# Nanobody design against an Rrf2 family transcriptional regulator

The target is an Rrf2 family transcriptional regulator from a Chloroflexota bacterium.

Target sequence: MRMSSQVEYGLRAMLDIALNGSEGPVQAGDIHRRQGIDEHFISQILLMLRRAGLIESLRGRQGGHRLARPASLITVLEIIEALEGSDEARDRTGRGNIIEVAVVRDAWNEARDRVRCCFRDVTLADLCERRNALSTSSYMI

Starting nanobody, numbered sequentially along the chain: QVQLQESGGGLVQAGGSLRLSCAASGSSVSGATITWYRQAPGKQREWVATMYDDGRIKYASSVEGRFTLSRDNAKNTVYLQMNSLKPEDTAVYYCNLLKRGGFYWGQGTQVTVSS

The two are predicted to dock like this:
């Protein structure tokens, strides 16, 4: 099962905001520069995250983006759901007039539900810790 | 077609209690992450509490011990029980539903706590 570009970039954007937000809101241009994500695409992703309630956006020269809740209280599952819901037909609404479509989609949805369990317990703060551990490990090598 | 309706706000004296409701239609509150936010005049929106899709509940430190989230699946409603209210709790309270396939906001309900 492959992670979509939208989900990957959204997770990277959230991680960037969590890591770089201590001195104020994080600007989309800075995320673009640090993460190498196309400016148009990052703007679209940030809009989706804001509409889902996972970030807040402040206007003006002192503006930018910040987490709506502490990173320890935002799950990877929440970020995935905020981003998948905007681009795909809902799994439950994919039924056609053909029974085989329903059977295949039900099997797929069952597997997705098991994967969701894996992300329910992983927080944005956990990703921050993993990132920092890799940075320390690289320095020690 | 998904709609959230907050209710139960009002004017109450400090030390009093209110119960807010977030009633959903067109989507189930079961298996959803439900979050309450509040916004006082001239302030940024503040996170209050979250009930995750697996039923775990977390509260902001400013309300922990005073506010309680609960869910009634038969009525498709989430409740925010607010006890020991303080003037600082005065705000418009919003519920947010996040679930596979979408996210939704209510229109808000006003809570005013007088001293």
């Amino acid at each position: 099962m492959r992670m979509s570009s939208q989900v990957e970039y959204g997770l990277r954007a959230m991680l960037d905001i969590a890591l770089n937000g201590s001195e104020g809101p994080v600007q989309a241009g800075d995320i673009h520069r640090r993460q190498g994500i196309d400016e148009h695409f990052i703007s679209q992703i940030l809009l989706m995250l804001r509409r889902a309630g996972l970030i807040e956006s402040l206007r003006g020269r002192q503006g930018g983006h910040r987490l709506a809740r502490p990173a320890s209280l935002i799950t990877v599952l929440e970020i995935i759901e905020a981003l998948e819901g905007s681009d795909e037909a809902r799994d439950r609404t994919g039924r056609g007039n053909i029974i085989e479509v329903a059977v295949v989609r039900d099997a797929w949805n069952e597997a997705r539900d098991r994967v969701r369990c894996c992300f329910r317990d992983v927080t944005l703060a956990d990703l921050c810790e993993r990132r920092n551990a890799l940075s320390t490990s690289s320095y020690m090598i | 077609q998904v709609q959230l309706q907050e209710s139960g706000g009002g004017l109450v004296q400090a030390g009093g209690s209110l119960r807010l409701s977030c009633a959903a239609s067109g989507s189930s509150v079961s298996g959803a992450t439900i979050t309450w936010y509040r916004q006082a005049p001239g302030k940024q929106r503040e996170w209050v509490a979250t009930m995750y899709d697996d039923g775990r509940i977390k509260y902001a430190s400013s309300v922990e011990g005073r506010f309680t989230l609960s869910r009634d699946n038969a009525k498709n409603t989430v409740y925010l029980q607010m006890n020991s209210l303080k003037p600082e709790d005065t705000a418009v309270y919003y519920c947010n539903l996040l679930k596979r396939g979408g996210f939704y906001w209510g229109q808000g309900t006003q809570v005013t706590v007088s001293s």

All structures and binding effects described here are computed, and none is measured.

## CDR3 and target residues 51–53 and 81–90

Step 1 makes the mutation N96Q, and predicted binding is improved. Binder N96 only grazes target A52, whereas Q96 forms a hydrogen bond to its backbone, probably because the extra methylene brings the amide within reach. Elsewhere, binder R45 gains a hydrogen bond to the backbone of target R50, and binder Y37 loses one to target R69. N96Q is carried forward.

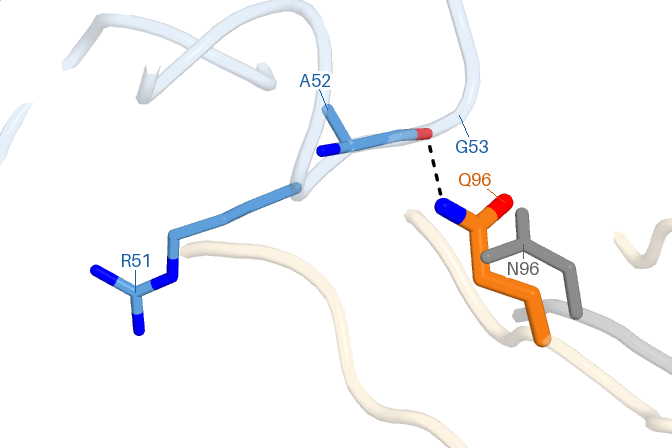
N96Q, with the old side chain in gray, the new one in orange and target R51, A52 and G53 in blue. Only one of the repeated predictions is pictured each time, with dashes for its possible hydrogen bonds; the description keeps to bonds found in a majority of the models.

Step 2, F103M, comes out far behind the best design so far in the prediction. The ring of binder F103 rests against target R51 and A52. The methionine variant cannot be placed reliably, so its contacts offer no explanation.

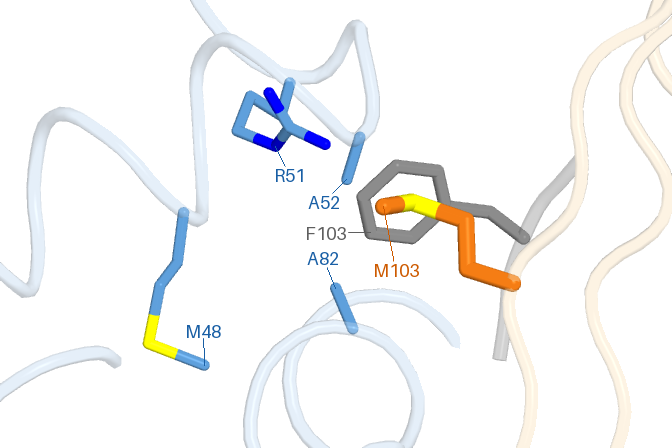
F103M beside target M48, R51, A52 and A82.

Step 3 tries G101D, and predicted affinity is much lower. Binder G101 brushes target S86, while the aspartate makes glancing contact with target G85, E88 and R90. Binder L98 also loses its contact with target A82, and the backbone of binder R100 loses its hydrogen bond to target E81. These losses suggest that a charged side chain here shifts the surrounding loop.

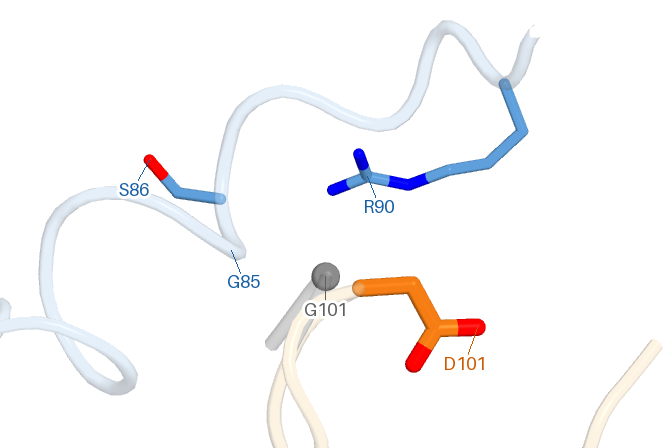
G101D near target G85, S86 and R90.

With F103I in step 4, predicted binding is reduced. Isoleucine keeps the contact with target A52 but trades target R51 for A82. Its branched shape may fit this surface less well than a flat ring.

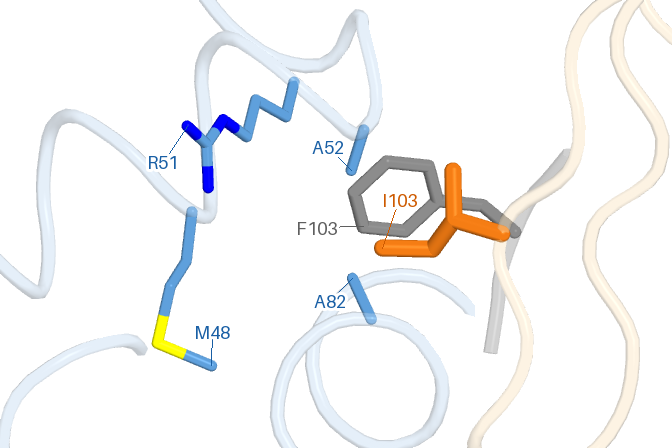
F103I with target M48, R51, A52 and A82.

Step 5 introduces F103Y, which comes out behind in the prediction. Tyrosine lies against target R51 and A52 just as phenylalanine does. The added hydroxyl gains no hydrogen bond to the target, but the contacts do not otherwise explain the drop.

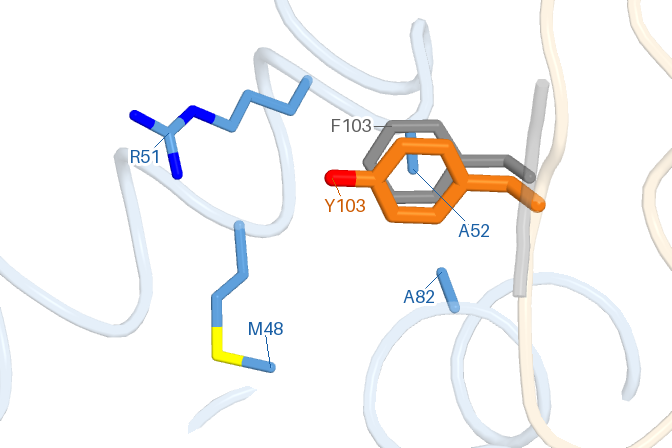
F103Y alongside target M48, R51, A52 and A82.

In step 6, R100Y greatly reduces predicted binding. Binder R100 forms a salt bridge with target D87 and lies along target R112 and R116, despite their shared positive charge. Tyrosine keeps those arginine contacts and the hydrogen bond from its own backbone to target E81, and it adds contact with target E84 and a hydrogen bond to target R112. The salt bridge is lost, however, and seems to be worth more than these gains.

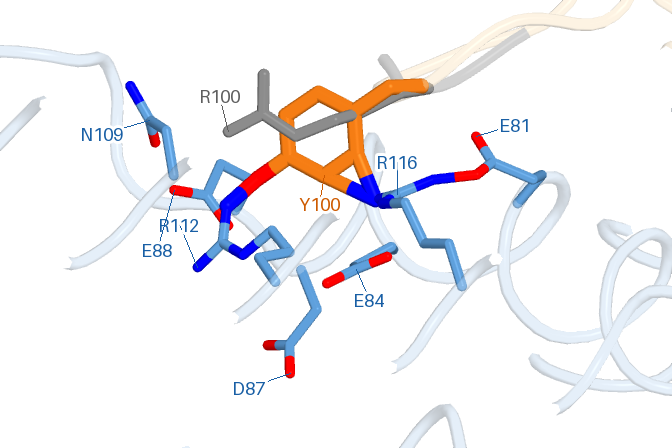
R100Y among target E81, E84, D87, R112 and R116.

## CDR2 and the surface around target L73

Step 7 is Y52R, and predicted affinity is much lower. Binder Y52 hydrogen-bonds to the backbone of target L73 and sets its ring against target T75 and E78. Arginine instead reaches for the backbone of target R120 and forms a salt bridge with target D121. Binder R56 loses its own hydrogen bond to that backbone, and binder R100 loses its bond to target E81. The new arginine appears to compete with a neighbour while leaving the tyrosine's site empty.

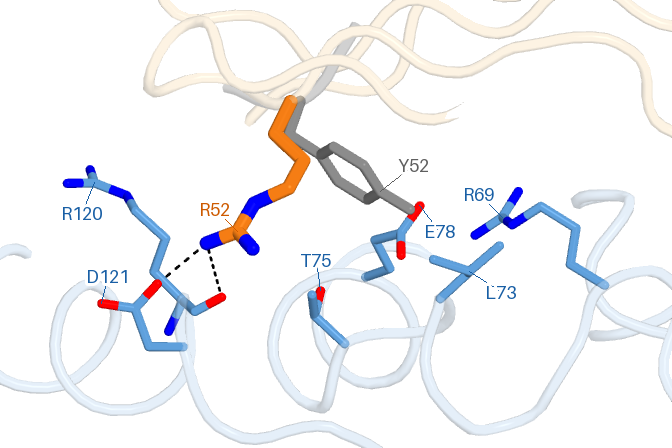
Y52R with target L73, T75, E78, R120 and D121.

Y52F, in step 8, falls far behind in the prediction. The ring still meets target T75 and E78, but without the hydroxyl it cannot bond to the backbone of target L73. Binder W47 gains contact with target P70, and binder R100 loses contact with target R112. Both replacements of Y52 give up the bond to L73, which suggests that it is an important anchor.

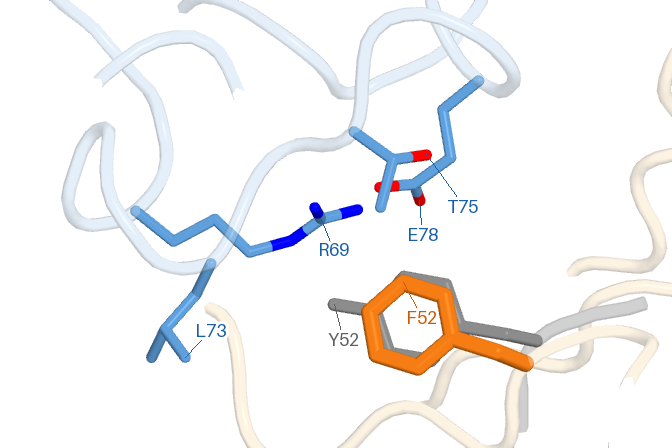
Y52F beside target R69, L73, T75 and E78.

## CDR3 and the target helices carrying A52 and E81

Step 9 makes F103L, and predicted binding is reduced. Leucine still touches target A52 but loses the ring's contact with target R51, and binder L98 no longer rests on target A82. Hydrophobic character alone does not seem to satisfy this position.

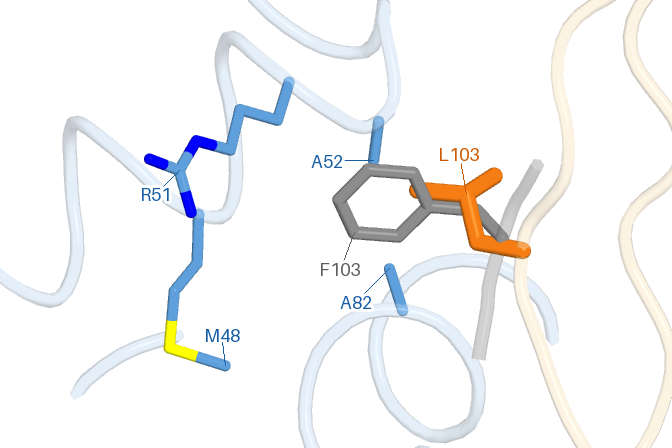
F103L near target M48, R51, A52 and A82.

Step 10 makes F103G, and predicted affinity is higher. Glycine only skims target R51 and A52, where the ring sat, but the contacts around it rearrange. Binder G101 gains a backbone-to-backbone hydrogen bond with target E81, binder L98 reaches target A52, and binder Y37 meets target A68. The hydrogen bonds from binder R45 to target R50 and from binder R100 to target E81 are lost.

A plausible reading is that phenylalanine is the best tolerated of the bulky residues tried, but removing the side chain altogether gives CDR3 the room and flexibility to settle more favorably. The best design so far now carries N96Q and F103G.

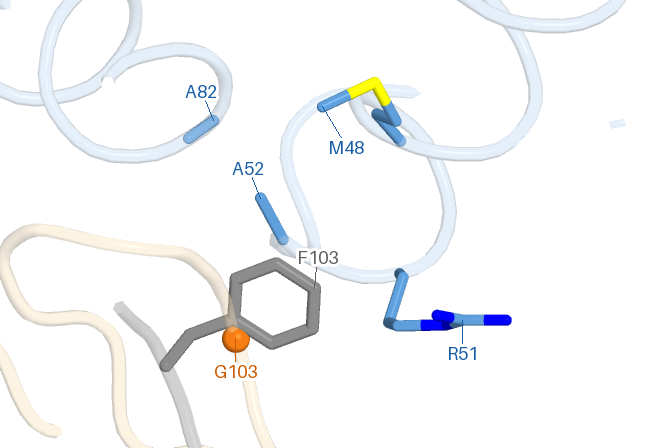
F103G with target M48, R51, A52 and A82.

In step 11, R100D comes out far behind this design in the prediction. Binder R100 now forms salt bridges with target E84 and D87. The aspartate variant has no dependable modelled position, so repulsion from those acidic residues is only an inference from the charge reversal.

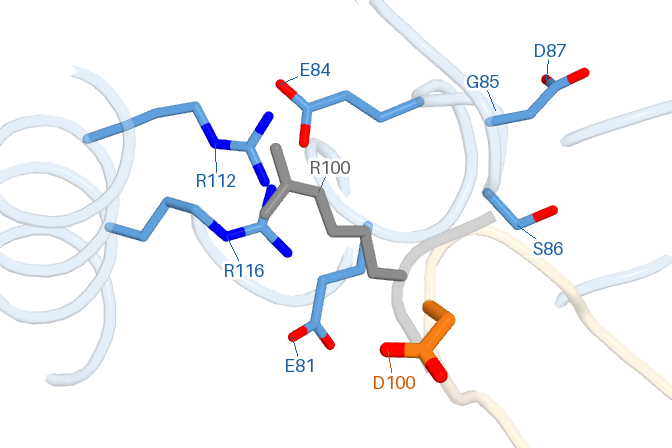
R100D among target E81, E84, D87, R112 and R116.

Step 12, Q96W, lowers predicted affinity. The glutamine's hydrogen bond to the backbone of target A52 gives way to one from tryptophan to the backbone of target R51, with the indole lying over target A52 and G53. Binder T33 gains contact with target E78, and binder R45 bonds to the backbone of target I55. Binder W105, however, loses its own bond to R51, so the larger residue may simply take over an existing partner.

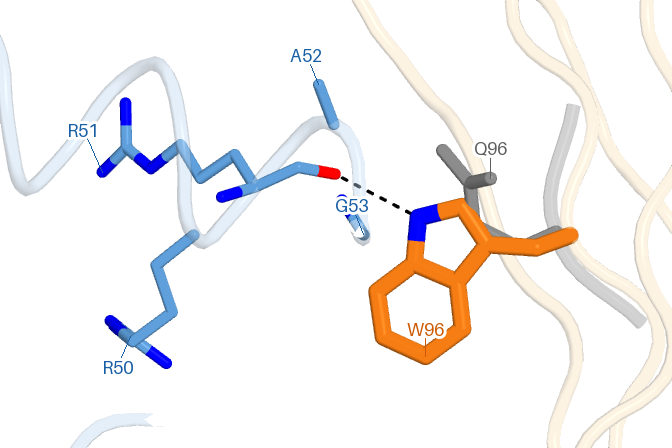
Q96W beside target R50, R51, A52 and G53.

With L98M in step 13, predicted binding is sharply reduced. Binder L98 nestles among target A52, E78, E81 and A82. Methionine keeps all of these except E78, and binder Y37 loses contact with target A68. The compact, branched leucine probably fills this patch better than a flexible, unbranched chain.

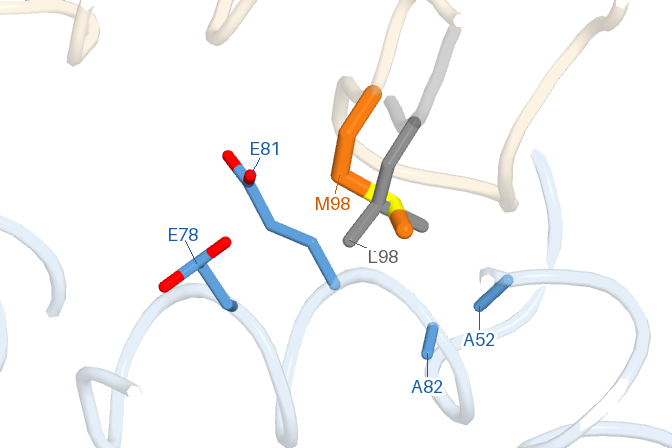
L98M with target A52, E78, E81 and A82.

## CDR1

Step 14 introduces I34V, and predicted binding is essentially unchanged. Neither isoleucine nor valine makes lasting contact with the target, consistent with a position that usually faces the nanobody's core. The design keeps I34.

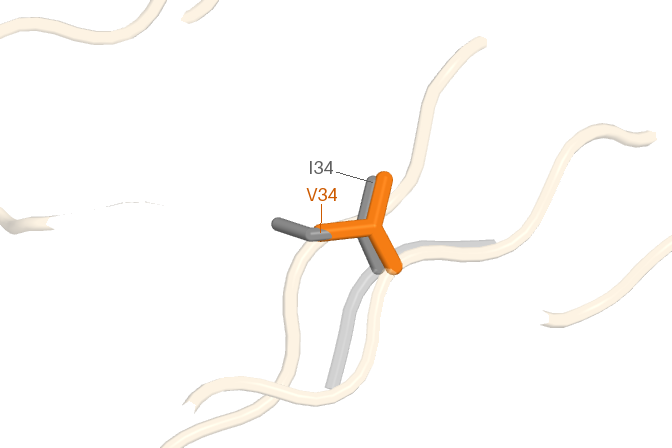
I34V, with no target residue close enough to be drawn.

## CDR3 and the target loop from E84 to D87

Step 15, R100N, comes out behind in the prediction. The arginine's salt bridges to target E84 and D87 are replaced by faint contacts with target I80, E81, E84 through D87, and R116. Asparagine is short and neutral, and together with the tyrosine and aspartate results this points to a preference for a long, positively charged side chain.

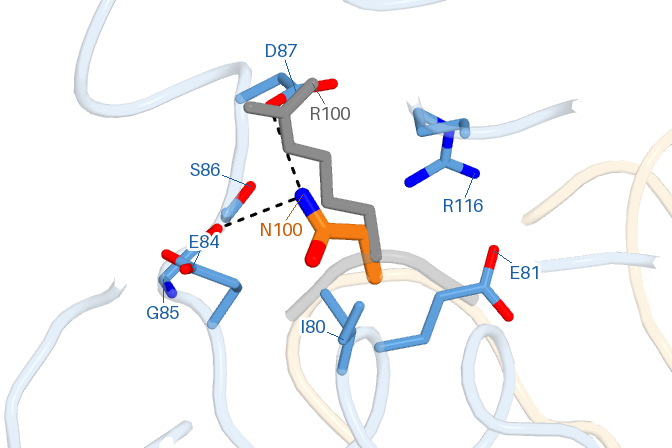
R100N near target I80, E81, E84, D87 and R116.

## The whole interface

The best design overall carries N96Q and F103G. Its predicted affinity is much higher than that of the starting nanobody, and its interface is modelled with confidence.

Final sequence: QVQLQESGGGLVQAGGSLRLSCAASGSSVSGATITWYRQAPGKQREWVATMYDDGRIKYASSVEGRFTLSRDNAKNTVYLQMNSLKPEDTAVYYCQLLKRGGGYWGQGTQVTVSS

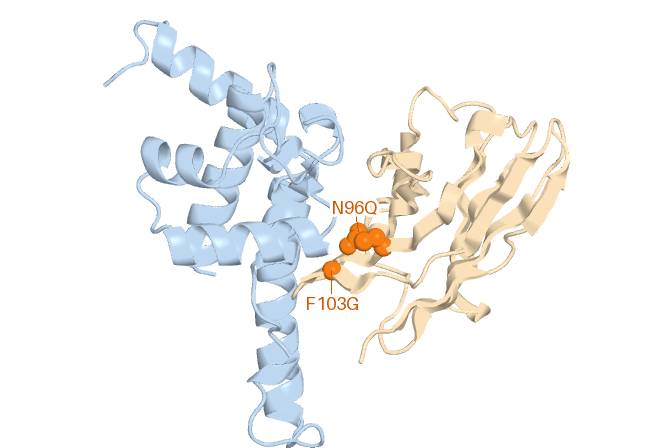
The final complex, with the target in pale blue, the binder in pale orange and the mutated positions as orange spheres.

In CDR3, the predictions favor glutamine at binder position 96 to reach the backbone of target A52, leucine at 98 to fit among target A52, E78, E81 and A82, and arginine at 100 to pair with target E84 and D87. They also favor glycine at 101 and 103, in a stretch where binder G101 and G102 bond backbone to backbone with target E81. In CDR2 they favor tyrosine at 52, with its hydroxyl on the backbone of target L73.

Other modelled contacts are untested by mutation. Binder D53, D54 and R56 gather around target R120. In the framework, binder Y37 and W105 bond to the backbone of target G53 and R51, binder Q44 and R45 engage target R66, and binder W47 and K58 cover target L73.

The predictions argue against removing the hydroxyl at binder position 52 or the positive charge at 100, and against tryptophan at 96, methionine at 98, aspartate at 101 or bulk at 103. They also disfavor new contacts that take a hydrogen-bond partner away from another binder residue.